Side-chain swaps in a minibinder against a GOLD domain-containing protein

The target is a GOLD domain-containing protein from Araneus ventricosus: MTNERKQLGADFEKLTIPPLCKKEISFEVKEANSNLEWEYDIKSKDIDFSLLFKGETLEPVELIPKQRTDTCYETEKGLFKCEKIGTYTMVLDNSYSWIYPKEVYIRAAINPPKHDNSEK

The starting binder is: QARLSPATRRKLRERAEELLDLAAYVRERYGSDITIEIRLRPYYPSGRRRGRRYYFEFTVRDADGDILISLTDTVEVDDDQ

Co-folded model of the target and the binder:
């Protein structure tokens, strides 16, 4: 009963992203070198994914520029090592779609650094 | 591969080119002390060897081998039958 694309764990959250819209999910990283990990499934077609960072500067930085992704046979999985403290924002962008909403099941979390078990 | 349609080959090439652009972007931000790997992998639906699909794995590691960035990128094949 494993490996089915639609067999998602209970910790997945459903997001509906209307045509011409986007959804942002932000995480505050308070320990350097934490890992941001995600997995998502798109019920239809594809979506643009990007990752932004805002630290002490006023301008956000594109850590991962827009990537058009789909999940027709396997979920999209990702990991990003958050070397700097600050706000990391996942962007699920459906603005290119004039008609079709996107239904996304996603889970994401910040996991503490593995090296040193550093305490500050 | 000879069994892939021209449309599928074009989709795979376009995705690979996009990932190469991403690799250049990442290299500019992280410098030369990282490794970047792009792999094209087949995906096999449960219980079958036919109906093969494809996805890319994009992996960036630091000098110690720890992952800095890991992404998958699945390529949709139009007529899978």
């Amino acid at each position: 009963m494993t490996n089915e694309r639609k067999q998602l764990g209970a910790d997945f959250e459903k997001l509906t992203i209307p045509p011409l819209c986007k959804k942002e999910i932000s995480f505050e990283v308070k320990e350097a070198n934490s890992n941001l990990e995600w997995e998502y499934d798109i019920k239809s077609k594809d979506i643009d994914f990007s990752l932004l960072f805002k630290g002490e500067t006023l301008e956000p930085v594109e850590l991962i520029p827009k990537q058009r992704t789909d999940t027709c046979y396997e979920t999209e999985k990702g990991l990003f090592k958050c070397e700097k403290i600050g706000t990391y924002t996942m962007v699920l962008d459906n603005s290119y779609s004039w008609i079709y909403p996107k239904e996304v099941y996603i889970r994401a979390a910040i996991n503490p650094p593995k090296h040193d078990n550093s305490e500050k | 591969q000879a069994r892939l349609s021209p449309a599928t080959r074009r989709k795979l090439r376009e995705r690979a080119e996009e990932l190469l652009d991403l690799a250049a972007y990442v290299r500019e931000r992280y410098g030369s002390d990282i490794t970047i790997e792009i792999r094209l992998r087949p995906y096999y639906p449960s219980g079958r060897r036919r109906g093969r699909r494809y996805y890319f794995e994009f992996t960036v590691r630091d000098a110690d081998g720890d992952i800095l960035i890991s992404l998958t990128d699945t390529v949709e094949v139009d007529d899978d039958q």

All structures and effects on binding here are computed, so take them as plausible estimates rather than measurements.

The first mutant is L19Y + Y25N + R53I + D80V. On the binder's first helix, Tyr25 hydrogen-bonds to the backbone of target Glu62 and rests against Glu62 and Pro65, while Leu19 grazes target Gln67. In the loops, Arg53 lies against target Tyr73 and hydrogen-bonds to it, and Asp80 has no lasting partner. In our computational screen, the combination is predicted to weaken binding, so the starting design remains the parent, the best so far and the base for new swaps. Asn25 loses the hydrogen bond and most of the packing, Ile53 keeps only the packing, and Tyr19 and Val80 add no contacts. Binder Tyr43 also loses its bond to the target Tyr73 backbone. These losses probably add up.

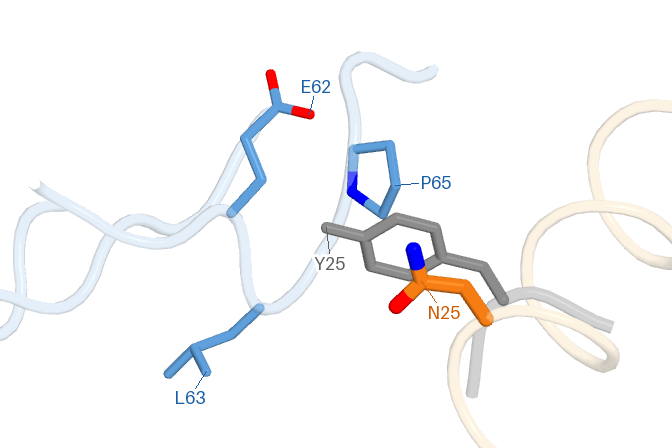
Y25N beside target Glu62, Leu63 and Pro65, with the old side chain gray, the new one orange and target residues blue. In every panel, a dashed line is a polar contact in that particular model; some don't hold up in repeat predictions, and the text doesn't count them.

Next is R15K + Y30R + S46T + I69Y. On the helix, Arg15 hydrogen-bonds to the target Arg68 backbone and Tyr30 brushes target Phe80, Lys81 and Glu83. Loop residue Ser46 makes no regular contact, and Ile69, on the third strand, sits against target Phe80. What this mutant does to predicted binding, relative to the parent, is reduce it sharply, and it is dropped. No reliable complex emerges. Tyrosine may be too bulky beside Phe80, but the swaps cannot be separated.

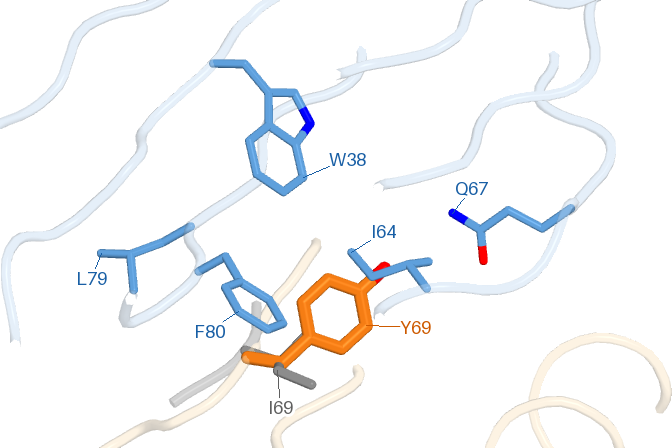
I69Y with target Trp38, Ile64, Gln67, Leu79 and Phe80.

R15E alone reverses the charge of the helix residue that bonds to the target Arg68 backbone. Modelled binding after R15E is far weaker, and Arg15 stays. The binder's placement becomes uncertain. Glutamate cannot donate arginine's hydrogen bond, and nearby target Asp70 might repel it.

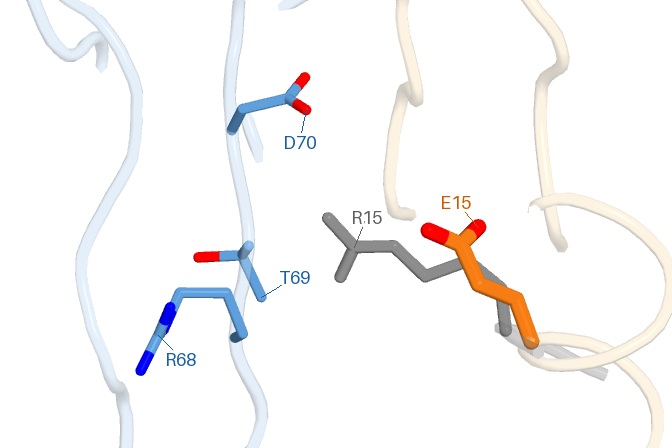
R15E, overlaid on the parent's pose, with target Arg68, Thr69 and Asp70.

L19I + S70L + L71M + T72D falls mostly on the third strand. Ser70 and Thr72 pair backbone to backbone with target Leu79 and Lys77, and between them Leu71 nestles against target Trp38 and Ile64. Helix residue Leu19 only skims target Gln67. Our screen predicts that these swaps weaken binding greatly, so the parent stands. There is no trustworthy structure to inspect, but aspartate is a poor strand former and might disturb the pairing, and methionine may fit the hydrophobic patch less well.

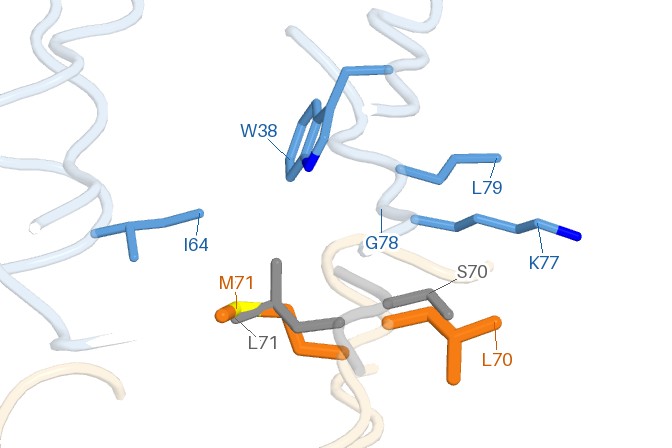
L71M and S70L with target Trp38, Ile64, Lys77, Gly78 and Leu79.

Y25D replaces the helix tyrosine that covers target Pro65 and bonds to the Glu62 backbone. Its computed effect, relative to the parent, is a large drop in binding, and it is discarded. The binder finds no definite position. Presumably aspartate is too short to reach the backbone, offers proline no ring, and brings an unwelcome negative charge toward Glu62.

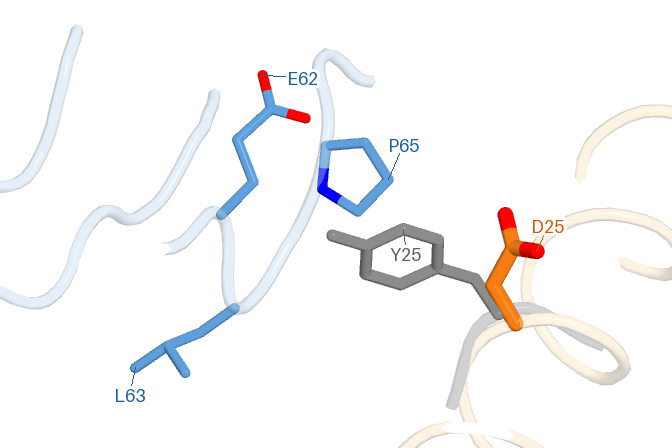
Y25D, overlaid on the parent's pose, with target Glu62, Leu63 and Pro65.

Y25H puts a smaller ring in the same spot over target Glu62 and Pro65. Predicted binding after Y25H is about the same, and the parent is kept. His25 retains the backbone hydrogen bond and the Pro65 contact, though not the packing against Glu62, while binder Tyr43 lets go of target Tyr73. Set beside asparagine and aspartate, this suggests that the site suits a ring able to donate a hydrogen bond.

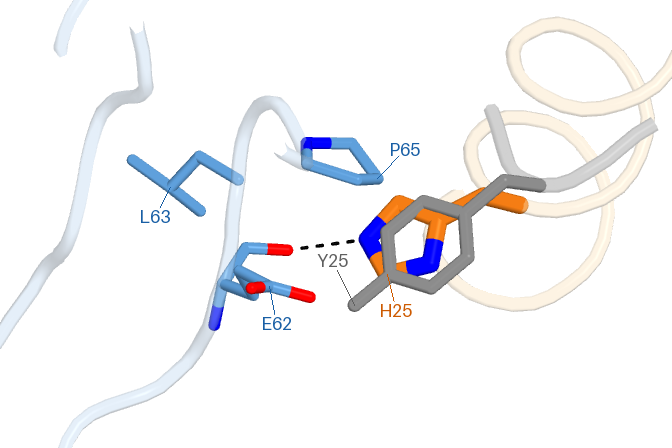
Y25H with target Glu62, Leu63 and Pro65.

Y25R + R29K + Y55F + S70N changes that tyrosine again, along with Ser70, which pairs with target Leu79. Helix residue Arg29 lightly touches target Val61 and Glu62, as Tyr55 on the second strand does target Glu74. In the screen, this set is predicted to weaken binding severely, and none of it is kept. No dependable contacts can be read. Losing the ring at position 25 would fit the earlier mutants, though the other swaps may contribute.

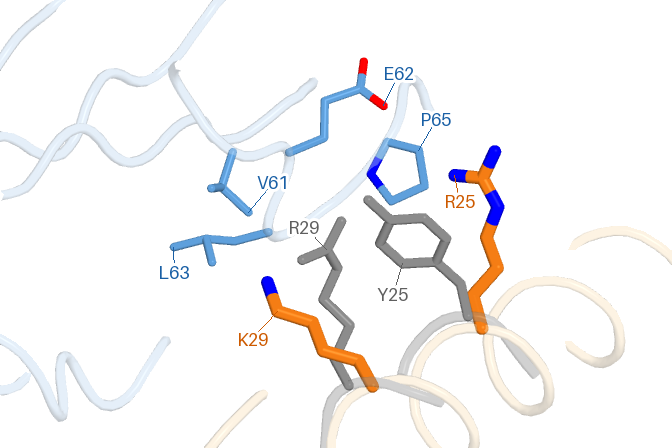
Y25R and R29K, overlaid on the parent's pose, with target Val61, Glu62, Leu63 and Pro65.

Y25H + T74N combines the histidine swap with one at the end of the third strand, where Thr74 only brushes target Asp70, Cys72, Glu74 and Glu76. What this pair does to modelled binding is improve it, and the mutant becomes the parent. His25 behaves as before, while Asn74 settles against target Tyr73 and hydrogen-bonds to the Glu74 backbone. Binder Tyr43 again loses its backbone bond. Since Y25H alone changes little, the gain probably comes from Asn74, whose amide reaches farther than threonine's hydroxyl.

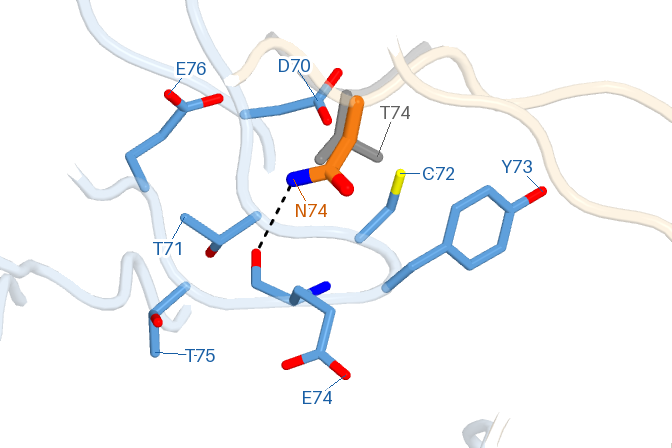
T74N with target Asp70, Thr71, Cys72, Tyr73, Glu74, Thr75 and Glu76.

R49I alters a loop arginine with no persistent target contact. Computed binding after R49I is essentially the same, so Arg49 stays. Ile49 just reaches target Tyr73, apparently too lightly to matter.

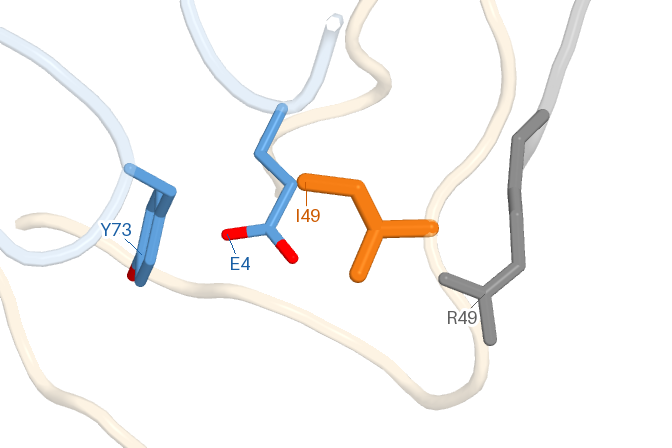
R49I, with the old binder overlaid on the new pose, beside target Glu4 and Tyr73.

In R53Q + D62N + I69V + S70A, loop residue Arg53 starts out against target Tyr73, and Asp62, originally salt-bridged to target Lys81, only grazes it in this parent. Strand residues Ile69 and Ser70 meet target Phe80 and Leu79. Our screen predicts much weaker binding, and the parent holds. The complex is too uncertain to interpret, but smaller side chains at 53 and 69 could loosen both ends of the interface together.

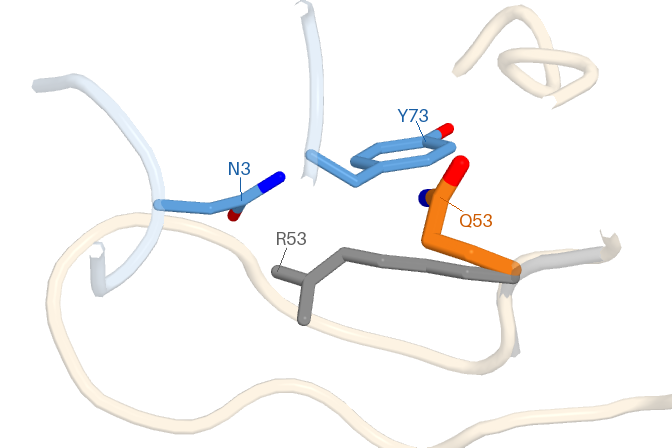
R53Q, overlaid on the parent's pose, with target Asn3 and Tyr73.

L22H + G47F + I67R + V75W replaces Leu22, which leans on target Pro65 from the helix, and three loop residues with glancing contacts: Gly47 with target Glu4, Ile67 with target Leu79 and Lys81, and Val75 with target Tyr73. Relative to the parent, the mutant cuts predicted binding steeply and is set aside. It has no convincing bound arrangement. Polar histidine may spoil a hydrophobic contact, or the larger loop residues may crowd the interface.

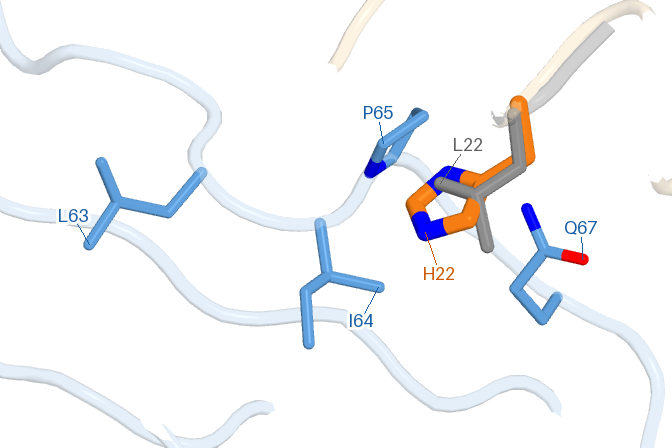
L22H, overlaid on the parent's pose, with target Leu63, Ile64, Pro65 and Gln67.

R15Y + R29F + Y54V + E76V removes two helix arginines. In this parent Arg15 only skims target Arg68, whereas Arg29 bonds to the target Glu62 backbone and lies along Leu63. Strand residue Tyr54 brushes target Tyr73, and the binder's loop residue Glu76 touches target Cys72 and Tyr73, close to the like charge of Asp70. Expected binding after these swaps is far weaker, so the parent is unchanged. The new geometry is unreliable, but phenylalanine cannot supply Arg29's hydrogen bond, which may be part of the cost.

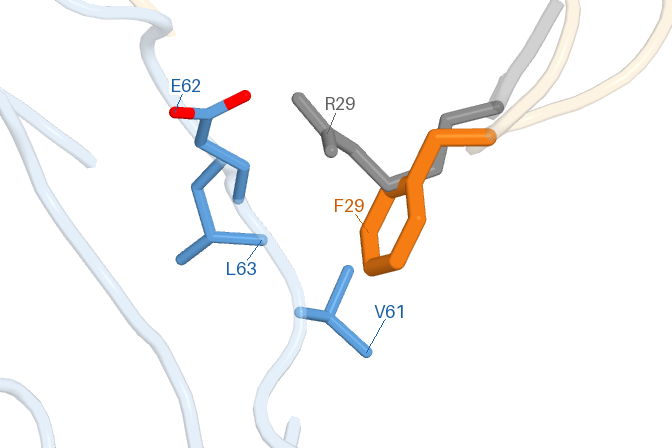
R29F with target Val61, Glu62 and Leu63.

I69W enlarges just the strand residue that meets target Phe80. In the screen it is predicted to weaken binding drastically, and Ile69 stays. The binder can no longer be placed with confidence. Together with the mutant containing I69Y, this suggests a snug site with no room for a large aromatic.

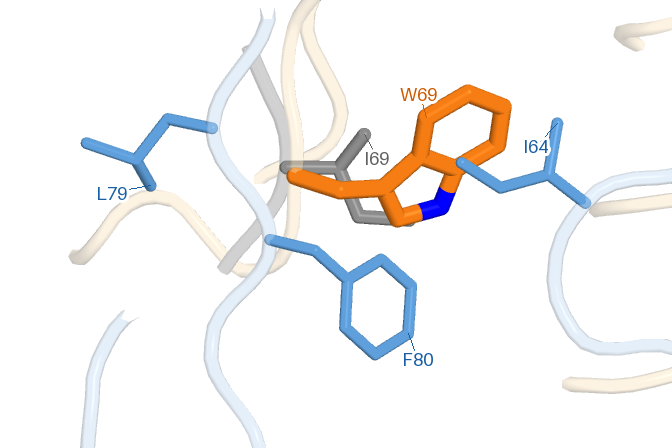
I69W with target Ile64, Leu79 and Phe80.

D73H changes a third-strand aspartate that sits close to another acid, target Glu76. What it does to computed binding is improve it, and this mutant is the new parent. His73 rests against target Gln67 and hydrogen-bonds to it. The swap likely helps both by relieving repulsion and by adding a polar contact.

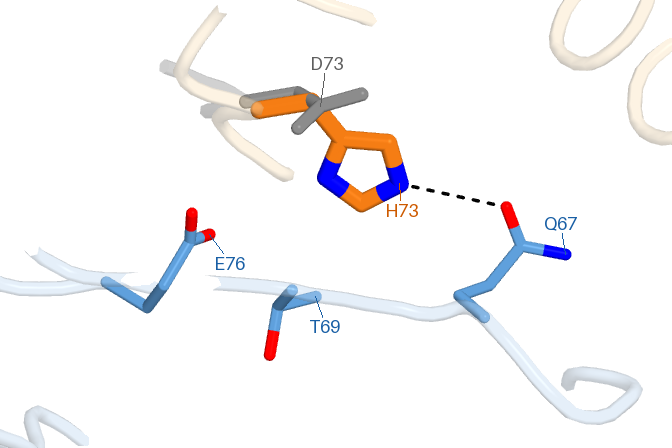
D73H with target Gln67, Thr69 and Glu76.

H73R exchanges that histidine, the partner of target Gln67, for a long, positive side chain. Predicted binding after H73R is about the same, so His73 is retained. Arg73 keeps the Gln67 bond, touches target Thr69 and forms a salt bridge with target Glu76, while binder Glu18 and Asn74 also gain contacts. The structure does not explain why these extras bring nothing. Perhaps the main benefit is what both residues share, a bond to Gln67 and no negative charge.

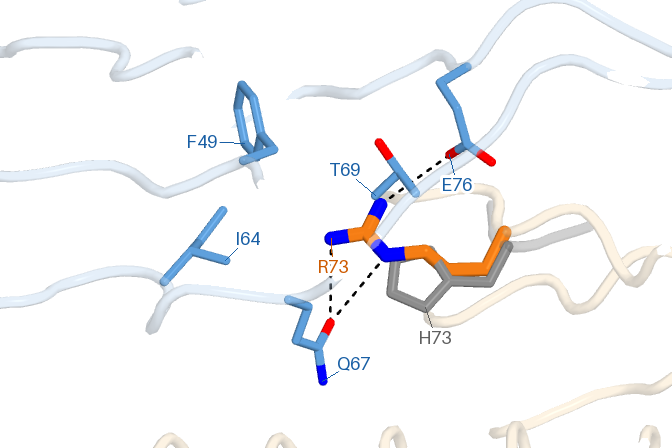
H73R with target Phe49, Ile64, Gln67, Thr69 and Glu76.

E28R + P42Q + Y44P + R49Y changes residues with no steady hold on the target: Glu28 on the helix, Pro42 on the first strand, and Tyr44 and Arg49 in the following loop. Our screen predicts that the set strengthens binding, and all four swaps are kept. Of the new residues, only Tyr49 engages the target, lying against Tyr73, while binder Asn74 gains a contact with target Cys72. A ring may cover Tyr73 better than isoleucine does, but the other swaps could help by reshaping the binder, so no single one earns the credit.

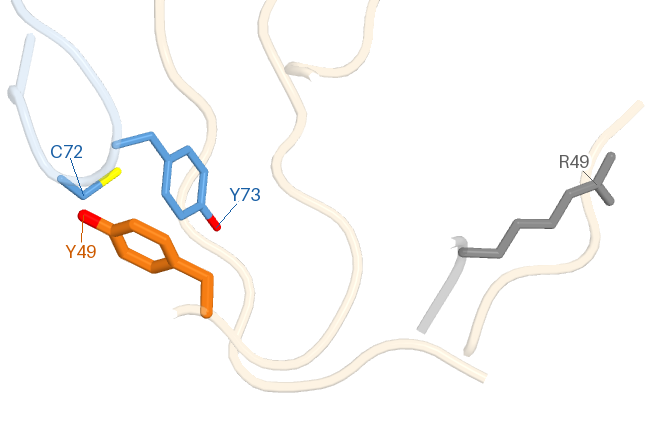
R49Y, with the old binder overlaid on the new pose, beside target Cys72 and Tyr73.

That mutant is the best design overall, carrying Y25H + E28R + P42Q + Y44P + R49Y + D73H + T74N. It is predicted to bind far better than the start, and its interface is modelled with confidence.

Its sequence is: QARLSPATRRKLRERAEELLDLAAHVRRRYGSDITIEIRLRQYPPSGRYRGRRYYFEFTVRDADGDILISLTHNVEVDDDQ

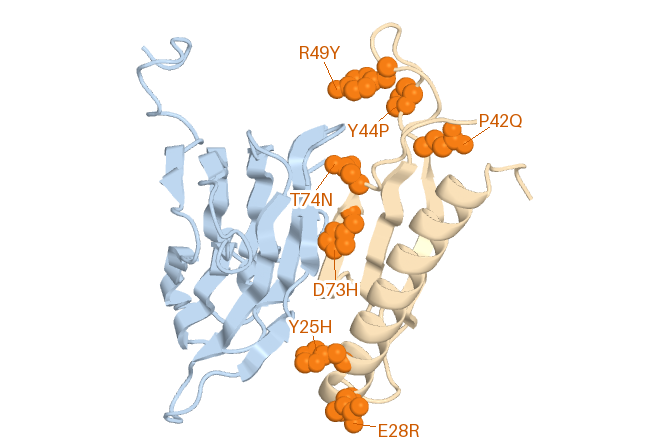
The whole final complex, with the target pale blue, the binder pale orange and side chains that differ from the start as orange spheres.

The predictions favor a binder whose strand pairs with the target's, here through the backbones of Leu68, Ser70 and Thr72 against target Lys81, Leu79 and Lys77. Medium-sized aliphatic side chains accompany that pairing, Ile69 on target Phe80 and Leu71 on target Trp38. The clearest gains lie at the strand's end, with histidine or arginine at binder position 73 bonding to target Gln67, and asparagine at 74 reaching the target backbone. Covering target Tyr73 with loop residues such as Tyr43, Tyr49 and Arg53 also looks useful, though less certainly.

On the helix, the predictions favor a hydrogen-bonding ring, tyrosine or histidine, at position 25, joining Leu22 over target Pro65. Arg15 and Arg29 bond to the backbone of target Arg68 and Glu62. The things to avoid are acids at binder positions 15, 25 and 73, each near a target carboxylate, and a bulky aromatic at 69. Replacing several established contact residues at once is also generally predicted to cost binding.